User: What is PqqD, and where does this binder sit on it? Here are the two chains I'm starting from.
Target, PqqD from Actinomycetes: MVTFAARVILTETEHGTVLLDERTGRYWITNDTATTVLRSFAEGGTVLDAASALCESNPGLDMNDAERDVTALLDQLRHGGLVLS
Starting binder, a nanobody: QVQLVEYGGGSVQAGGYLRLSCVASGSGIERYTMGWYRQAPGKERELVASILRYGIIIYADSVKGRFTISRDNAKNTVYLQMNSLKPEDTAVYYCAAGDPRDGDLDYWGQGTQVTVSS

Predicted starting complex, target first:
Amino acid sequence: MVTFAARVILTETEHGTVLLDERTGRYWITNDTATTVLRSFAEGGTVLDAASALCESNPGLDMNDAERDVTALLDQLRHGGLVLS
Amino acid sequence: QVQLVEYGGGSVQAGGYLRLSCVASGSGIERYTMGWYRQAPGKERELVASILRYGIIIYADSVKGRFTISRDNAKNTVYLQMNSLKPEDTAVYYCAAGDPRDGDLDYWGQGTQVTVSS
Repeated sequence: MVTFAARVILTETEHGTVLLDERTGRYWITNDTATTVLRSFAEGGTVLDAASALCESNPGLDMNDAERDVTALLDQLRHGGLVLS
Repeated sequence: QVQLVEYGGGSVQAGGYLRLSCVASGSGIERYTMGWYRQAPGKERELVASILRYGIIIYADSVKGRFTISRDNAKNTVYLQMNSLKPEDTAVYYCAAGDPRDGDLDYWGQGTQVTVSS
């Protein structure tokens, strides 16, 4: 289960998703592909749910590779303090 | 093991542009998360942009709309196009690669200096 820190606001844009840390005012800009993953997390999805969504939007991407990219995104968000444990 | 070498740094006036290249050897970059980081004097190293294996891209707020990361797996190269440069962009820029199996950035280039004068 993926949990965003309470101070993080996700805003979908026409070109991706912005993650705002309300405590610091810092933010990160991601692209449309990242939106697929982030939307799944915001809706309560698991890593597997987000990976499945990525495969649906990217024919030819296998589930193991998708899961690794989702996990890599999560690790970057955790290092930024945007995702809890 | 992958080795990374940055090219394209230099001095430019504010409002200018530069394109950085990160050429990899020893292994293909298609298997790595790739990113550009920078460190200004007296500051901590910070993310500039990251590009994951299958198209996820992340940019730091400080470079919003001005920088573009891309990868060319056939040339084993990652690029950072830097437009509308500001003095605040002055830093040593590093290319980094992370093995998705362990989730950490394991490999770093030596860095290339970018200096933006007003």

Advisor: PqqD is a small protein of the pathway that makes the cofactor PQQ, where it binds the precursor peptide PqqA. Everything here, structures and outcomes alike, comes from computer prediction; no experiment has checked it. Numbering runs sequentially along each chain.

The site has two halves: a target strand, Gly25 to Thr30, running into Asn31, and helical residues from Asp65 to His79. The binder's CDR2 spans both. Its Ile57 and Tyr59 pair backbone to backbone with target Asn31 and Ile29, while its Arg53 forms a salt bridge with target Asp65. Binder Ile56 and Ile58 cover nonpolar target surface, including Leu73. Just outside CDR2, binder Asp61 forms a salt bridge with target Arg26.

User: Does changing three CDR2 residues together, isoleucine 56 to tryptophan, isoleucine 57 to asparagine and tyrosine 59 to leucine, strengthen the binding of the binder to the target?

Advisor: No, binding is predicted to get much weaker, so the starting design remains the template. There, Ile56 packs against target Thr33, Ala34 and Leu73, and Ile57 against Asn31. With the mutations, the model finds no convincing placement for the three residues. Tryptophan's bulk may be hard to fit where isoleucine was, but the three changes can't be separated.

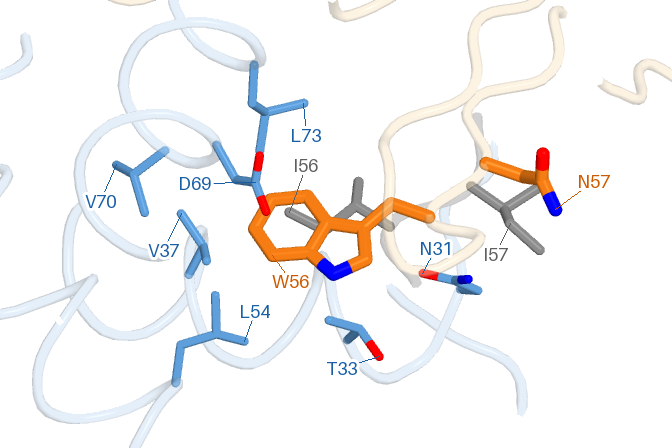
Close-up of isoleucine 56 to tryptophan and isoleucine 57 to asparagine, with the old side chains gray, the new ones orange and target residues including Asn31, Thr33 and Leu73 blue. The close-ups each come from a single predicted structure, whose polar contacts are dashed; the text follows the consensus of the predictions, so the two can differ.

User: Is tyrosine 54 to arginine, also in CDR2, expected to be affinity-enhancing or affinity-reducing?

Advisor: Expected to be strongly reducing; the template stays. Tyr54 packs on target Leu61, Asp65 and Asp69 and hydrogen-bonds to Asp65. Arg54 replaces that bond with a salt bridge, yet its neighbors suffer: Leu52 no longer packs on Asp69, and Arg53 loses its backbone hydrogen bond there. Those losses may outweigh the new charge pair.

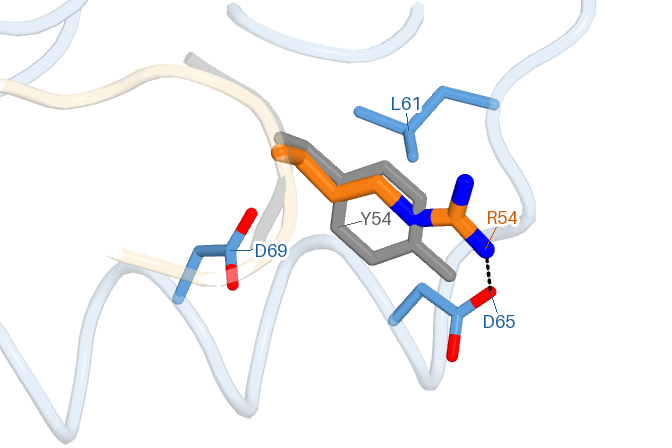
Close-up of tyrosine 54 to arginine, with target residues Leu61, Asp65 and Asp69.

User: I hope you don't mind my asking, but does tyrosine 54 to threonine reduce how well the binder holds onto the target?

Advisor: No, the hold is predicted to become firmer, and this design becomes the template. Thr54 gives up tyrosine's contacts with target Asp65 but still packs on Leu61 and Asp69. It keeps the backbone hydrogen bond to Asp69 and adds one from its side chain. A small polar residue probably suits this acidic patch, and Arg53 now packs on Asp65 as well.

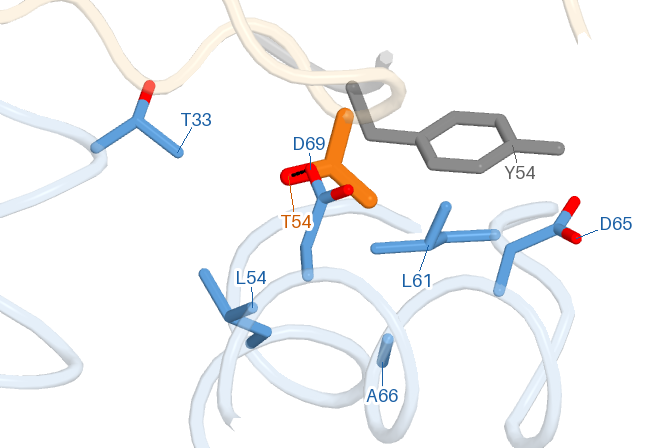
Close-up of tyrosine 54 to threonine, with target residues including Leu61, Asp65 and Asp69.

User: I'm thinking about leucine 52 to tyrosine in CDR2 plus proline 100 to alanine in CDR3. Worth it?

Advisor: Probably, yes. A gain in binding is predicted, and both mutations join the template. Tyr52 keeps leucine's packing on target Asp69, Ala72 and Leu73 and adds a hydrogen bond to Gln76, taking over from Ser50, which loses its own. Ala100 gives up proline's packing on Arg68 and Ala72. Arg53 also shifts its salt bridge from Asp65 to Asp69. Tyrosine's mix of aromatic surface and polar group plausibly helps, though the pair was changed together.

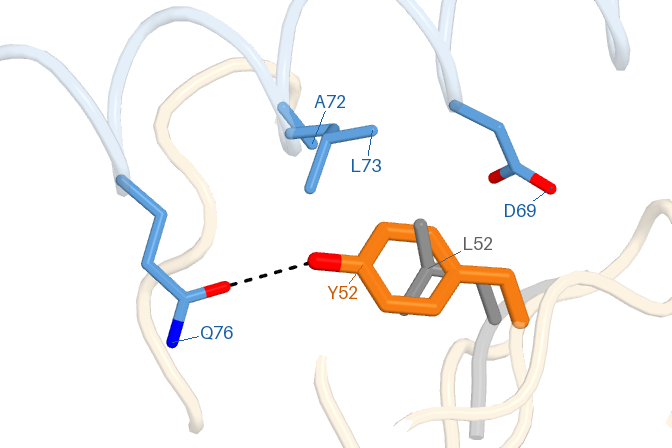
Close-up of leucine 52 to tyrosine, with target residues Asp69, Ala72, Leu73 and Gln76.

User: On that new template, do arginine 31 to aspartate in CDR1, isoleucine 58 to leucine in CDR2 and aspartate 102 to proline in CDR3 strengthen binding?

Advisor: No, binding is predicted to stay about the same, so the template is unchanged. Residue 31 has no steady contact either way. Leu58 trades target Trp28 for Leu73 while keeping Thr30, and Pro102 now packs on Ala72. Against that, Tyr52 loses its hydrogen bond to Gln76. Gains and losses may simply cancel.

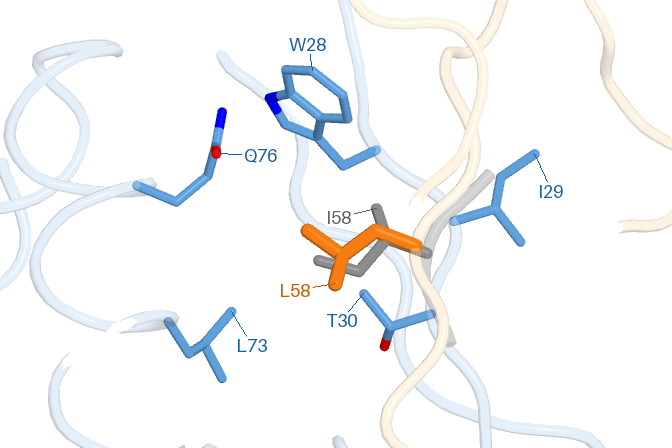
Close-up of isoleucine 58 to leucine, with target residues including Trp28, Thr30 and Leu73.

User: Is isoleucine 57 to serine, together with alanine 100 to isoleucine, expected to be enhancing or reducing?

Advisor: Expected to be reducing; the template stays. Ser57 keeps the backbone pairing with target Asn31 and even adds a side-chain hydrogen bond, but isoleucine's packing there is gone. In CDR3, Ile100 packs on Ala72, which Ala100 only grazes. Meanwhile Thr54 loses contact with Leu54 and Ala66. Less nonpolar surface at 57 could be part of the cost, but the larger residue at 100 could be too.

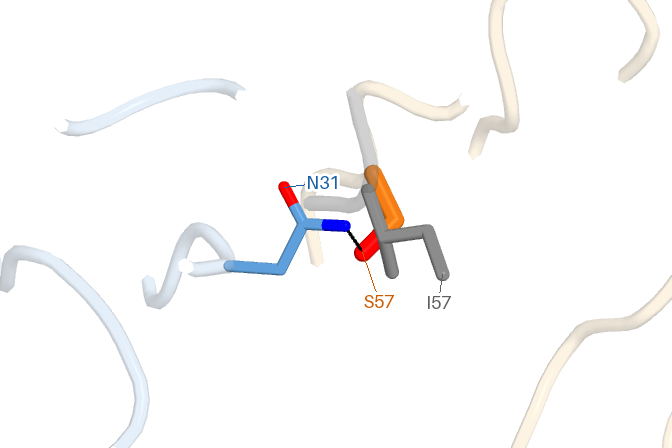
Close-up of isoleucine 57 to serine, with target residue Asn31.

User: I hope you don't mind my asking, but do tyrosine 52 to aspartate, isoleucine 57 to leucine and arginine 101 to serine reduce how well the binder holds on?

Advisor: Yes, the hold is predicted to be greatly reduced, and the template stays. Tyr52 had packed on target Asp69, Ala72 and Leu73, Ile57 had lined Asn31, and Arg101 in CDR3 had packed on Arg68. None of the replacements gets a reliable placement. An acidic residue at 52 would probably be unwelcome near Asp69, though this set alone can't prove that.

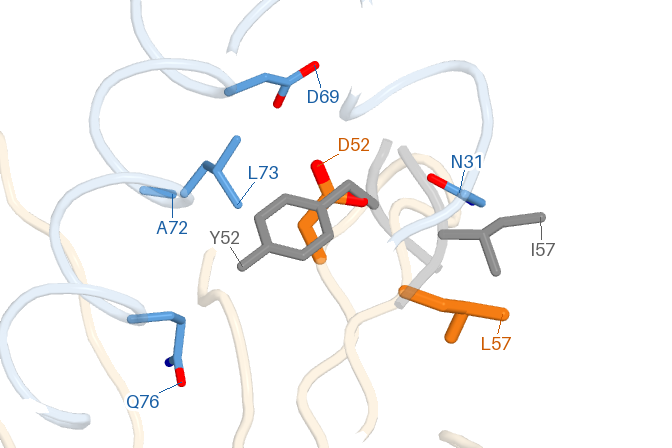
Close-up of tyrosine 52 to aspartate and isoleucine 57 to leucine, with target residues including Asn31, Asp69 and Gln76.

User: I'm thinking about tyrosine 52 to leucine, threonine 54 to valine and arginine 101 to serine. Worth it?

Advisor: Probably not; binding is predicted to fall, so the template stands. Leu52 still packs on target Asp69, Ala72 and Leu73 but can't hydrogen-bond to Gln76, a role Ser50 picks up. Val54 keeps its backbone bond to Asp69 but loses the side-chain one, along with packing on Leu54 and Ala66. Ser101 has no steady contact. The lost polar groups at 52 and 54 are a likely cause, but this design doesn't isolate them.

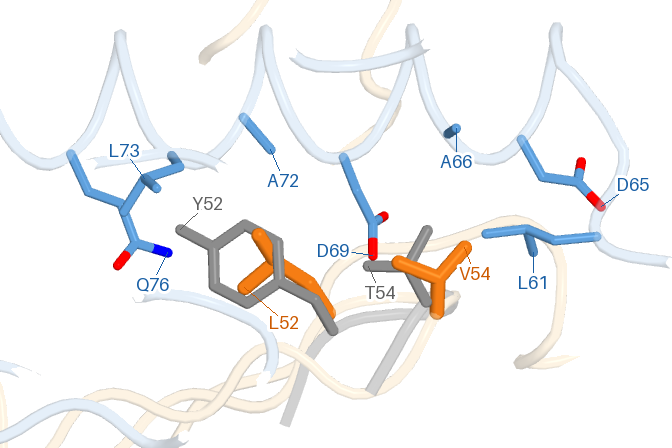
Close-up of tyrosine 52 to leucine and threonine 54 to valine, with target residues including Asp69, Leu73 and Gln76.

User: Does arginine 101 to serine by itself strengthen the binding?

Advisor: No, binding is predicted to stay about the same, and the template is kept. Arg101 packs on target Arg68 and pairs through its backbone with Ala72; Ser101 merely brushes Thr71. Since arginine sits beside another positive charge, losing its contacts may cost little. That also suggests the previous design's drop came mainly from 52, 54 or both.

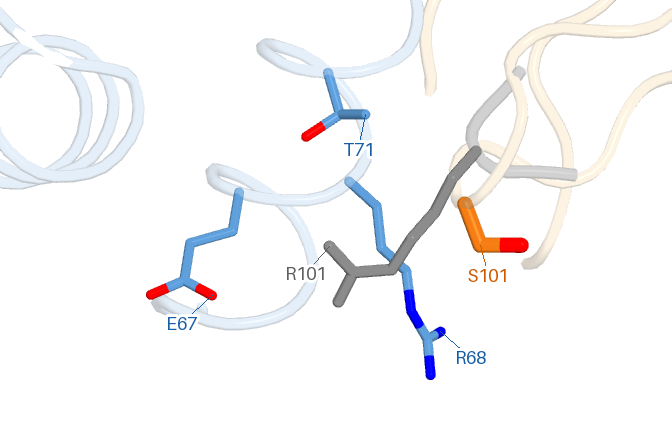
Close-up of arginine 101 to serine, with target residues Glu67, Arg68 and Thr71.

User: Is isoleucine 58 to leucine with glycine 103 to aspartate, in CDR3, expected to be enhancing or reducing?

Advisor: Expected to be neither, so the template doesn't change. Leu58 again swaps target Trp28 for Leu73. Asp103 packs on Asp75 and His79, where glycine had little contact, but Tyr52 loses its hydrogen bond to Gln76. Putting an acid beside acidic Asp75 may also limit what the new contact is worth.

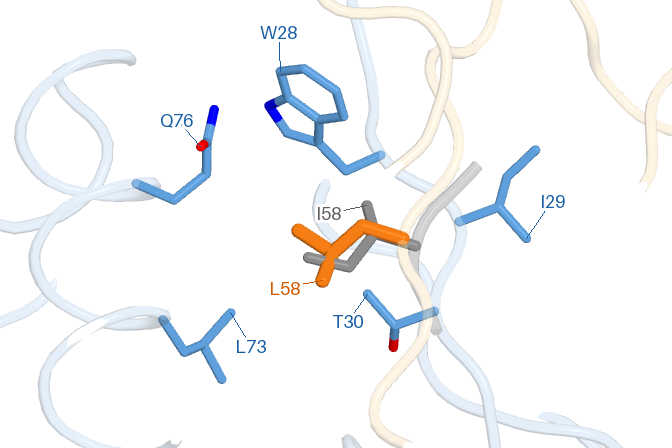
Close-up of isoleucine 58 to leucine, with target residues including Trp28, Thr30 and Leu73.

User: I hope you don't mind my asking, but do threonine 54 to phenylalanine, isoleucine 56 to threonine and alanine 100 to isoleucine reduce the hold?

Advisor: Yes, a large loss is predicted, and the template stays. Thr54 had hydrogen-bonded to target Asp69 and Ile56 had packed on Thr33 and Ala34; the model can't place any of the three new residues with confidence. Phenylalanine cannot replace threonine's side-chain hydrogen bond, which may contribute, but the blame can't be divided.

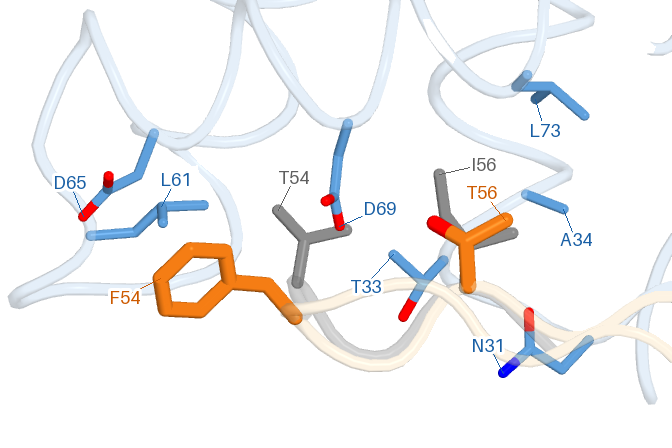
Close-up of threonine 54 to phenylalanine and isoleucine 56 to threonine, with target residues including Thr33, Ala34 and Asp69.

User: I'm thinking about threonine 33 to isoleucine in CDR1, with arginine 101 to histidine and aspartate 102 to proline in CDR3. Worth it?

Advisor: Probably, yes. A gain in binding is predicted, and all three mutations enter the template. His101 leaves target Arg68 and packs on Asp75, Gln76 and His79, while Pro102 packs on Gln76. Binder Asp99 gains a salt bridge with Arg68. Ile33 adds only a light touch on Ala72. Removing Arg101 alone made no difference, so the new CDR3 contacts are the likelier source, without saying which matters most.

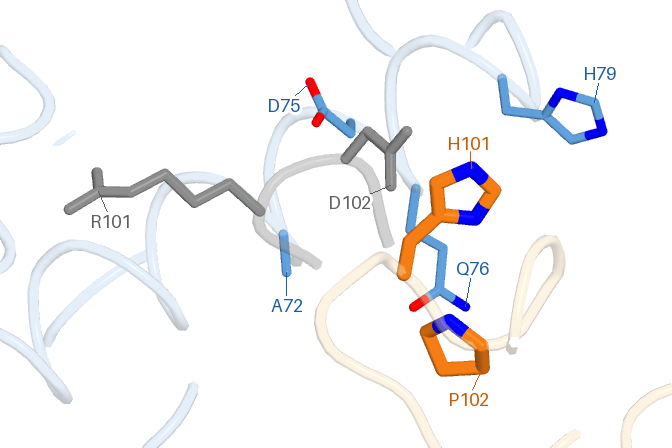
Close-up of arginine 101 to histidine and aspartate 102 to proline, the old binder laid onto the new pose, with target residues Ala72, Asp75, Gln76 and His79.

User: With those in place, does alanine 100 to methionine strengthen binding?

Advisor: No, binding is predicted to stay about the same; the template keeps alanine. Ala100 lightly touches target Ala72, and Met100 adds only a faint contact with Asp75. The longer side chain apparently finds little to pack against.

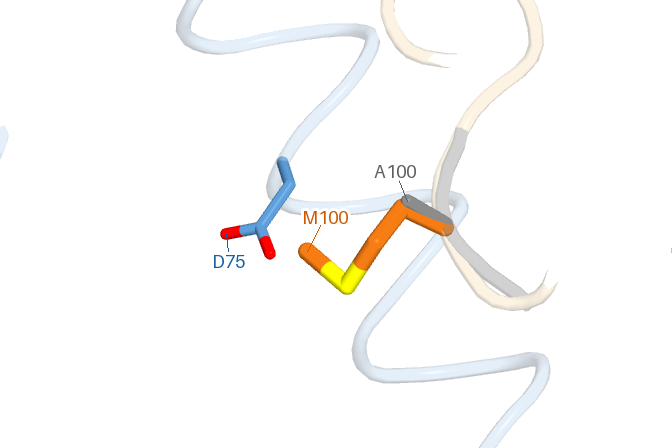
Close-up of alanine 100 to methionine, with target residue Asp75.

User: Is arginine 53 to tyrosine, together with histidine 101 to leucine, expected to be enhancing or reducing?

Advisor: Expected to be reducing, so the template stays. Arg53 has a salt bridge with target Asp69; Tyr53 keeps only the backbone hydrogen bond there and packs on Leu61 and Asp65. Leu101 loses histidine's contacts with Asp75, Gln76 and His79, and Asp99 loses its salt bridge with Arg68. Binder Arg31 does gain one with Asp65. Losing positive charge at 53 probably hurts, but the change at 101 may share the blame.

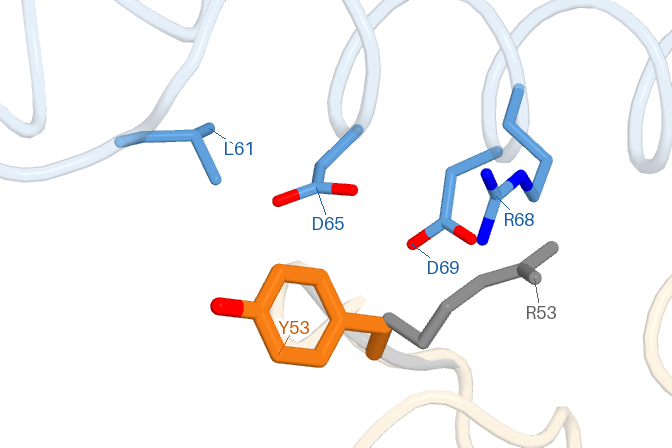
Close-up of arginine 53 to tyrosine, with target residues Leu61, Asp65, Arg68 and Asp69.

User: I hope you don't mind my asking, but do isoleucine 57 to threonine, isoleucine 58 to leucine and alanine 100 to glutamate reduce the hold?

Advisor: No, the hold is predicted to be essentially unaffected, and the template is retained. Thr57 keeps the backbone pairing with target Asn31 and exchanges packing for a side-chain hydrogen bond. Leu58 still covers Trp28 and Thr30. Glu100 forms a salt bridge with Arg68, but Tyr52 loses its bond to Gln76 and His101 its packing there. The new charge pair may only offset those losses.

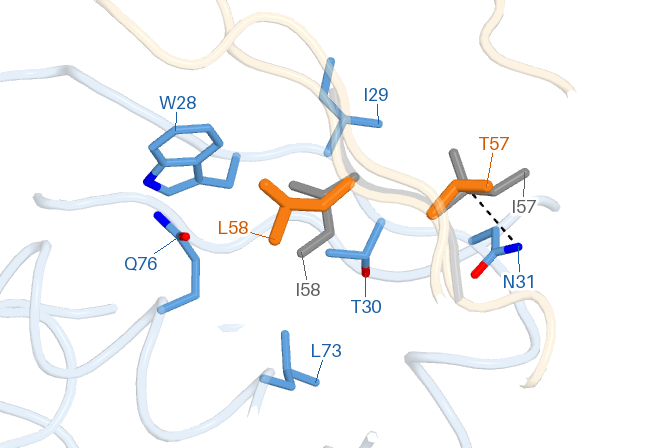
Close-up of isoleucine 57 to threonine and isoleucine 58 to leucine, with target residues including Trp28, Thr30 and Asn31.

User: I'm thinking about isoleucine 58 to valine alone. Worth it?

Advisor: Not for binding; no change is predicted, and the template keeps isoleucine. Val58 packs on the same target residues, Trp28 and Thr30. It is slightly smaller but equally nonpolar, which probably explains the tie.

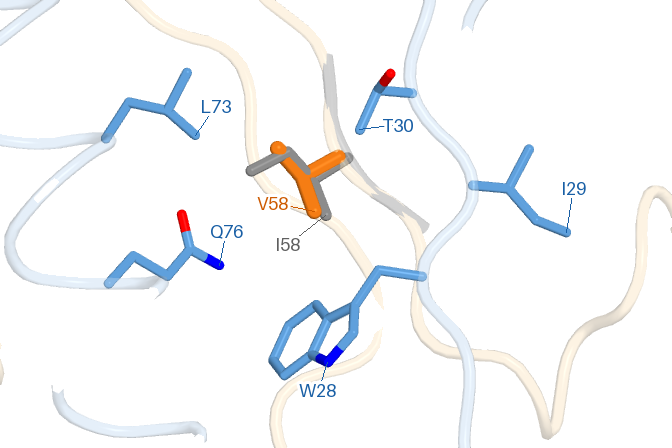
Close-up of isoleucine 58 to valine, with target residues including Trp28, Thr30 and Leu73.

User: Do isoleucine 33 to methionine, threonine 54 to phenylalanine and isoleucine 58 to phenylalanine strengthen binding?

Advisor: No, binding is predicted to get much weaker, and the template stands. Phe58 reaches more of the target, adding Leu73, Gln76 and Leu77 to Trp28 and Thr30. But Phe54 loses threonine's side-chain hydrogen bond to Asp69, Asp99 loses its salt bridge with Arg68, and Met33 barely makes contact. The extra aromatic surface evidently doesn't compensate, though the three effects can't be untangled.

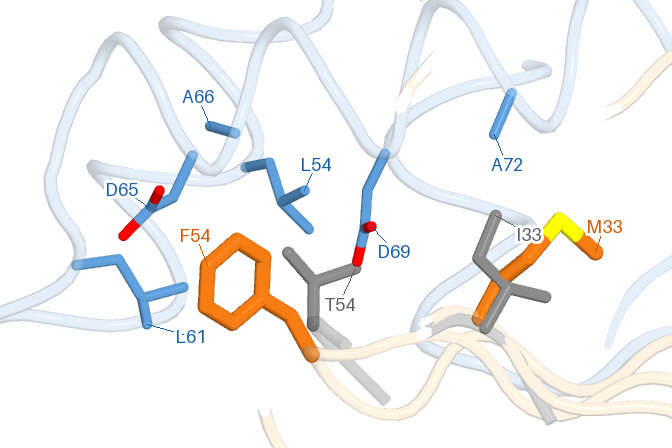
Close-up of threonine 54 to phenylalanine and isoleucine 33 to methionine, with target residues including Leu61, Asp65 and Asp69.

User: So which design comes out best?

Advisor: The template that includes isoleucine 33, histidine 101 and proline 102, along with tyrosine 52, threonine 54 and alanine 100 from earlier. It is predicted to bind far better than the starting design.
Best design: QVQLVEYGGGSVQAGGYLRLSCVASGSGIERYIMGWYRQAPGKERELVASIYRTGIIIYADSVKGRFTISRDNAKNTVYLQMNSLKPEDTAVYYCAAGDAHPGDLDYWGQGTQVTVSS

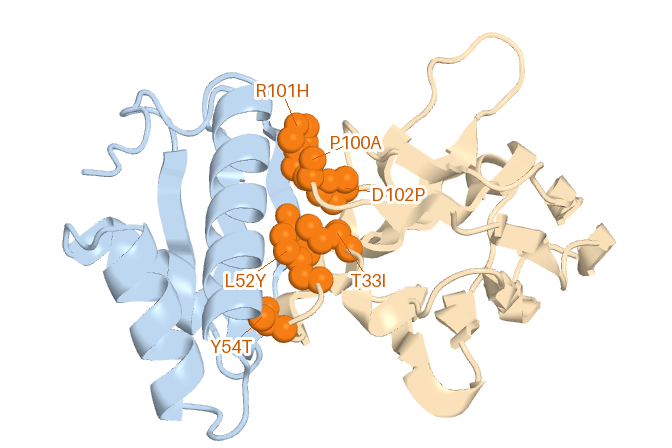
The whole complex, target pale blue and binder pale orange, with side chains that differ from the start shown as orange spheres.

User: What does this target want from a binder, then?

Advisor: The predictions favor a CDR2 that bridges strand and helix. At 54, facing target Asp69, they favor small, polar threonine: tyrosine is weaker, arginine much weaker, and designs with valine or phenylalanine also fall. At 52, tyrosine looks best, combining packing on Ala72 and Leu73 with a hydrogen bond to Gln76; designs with leucine or aspartate there do worse, aspartate's far worse. Arginine at 53 suits the acidic Asp65 and Asp69, though its replacement was only tried alongside another change.

Along the strand, keep 56 nonpolar and moderate in size; tryptophan and threonine both appear only in failing combinations. Position 57 pairs with Asn31 through its backbone, and isoleucine or threonine seems acceptable there, serine less surely. Position 58 needs a nonpolar side chain, with isoleucine, valine and leucine about equal and phenylalanine doubtful. Binder Asp61, which pairs with Arg26, was never varied, so its importance is only suggested by its contacts.

In CDR3, histidine 101 and proline 102 are favored as part of a set, reaching Asp75, Gln76 and His79, with Asp99 pairing with Arg68. Position 100 is forgiving: methionine changes nothing, and glutamate is tolerated in company. Above all, avoid bulk or lost polarity at 54, an acid at 52, and trusting added contact alone to mean tighter predicted binding.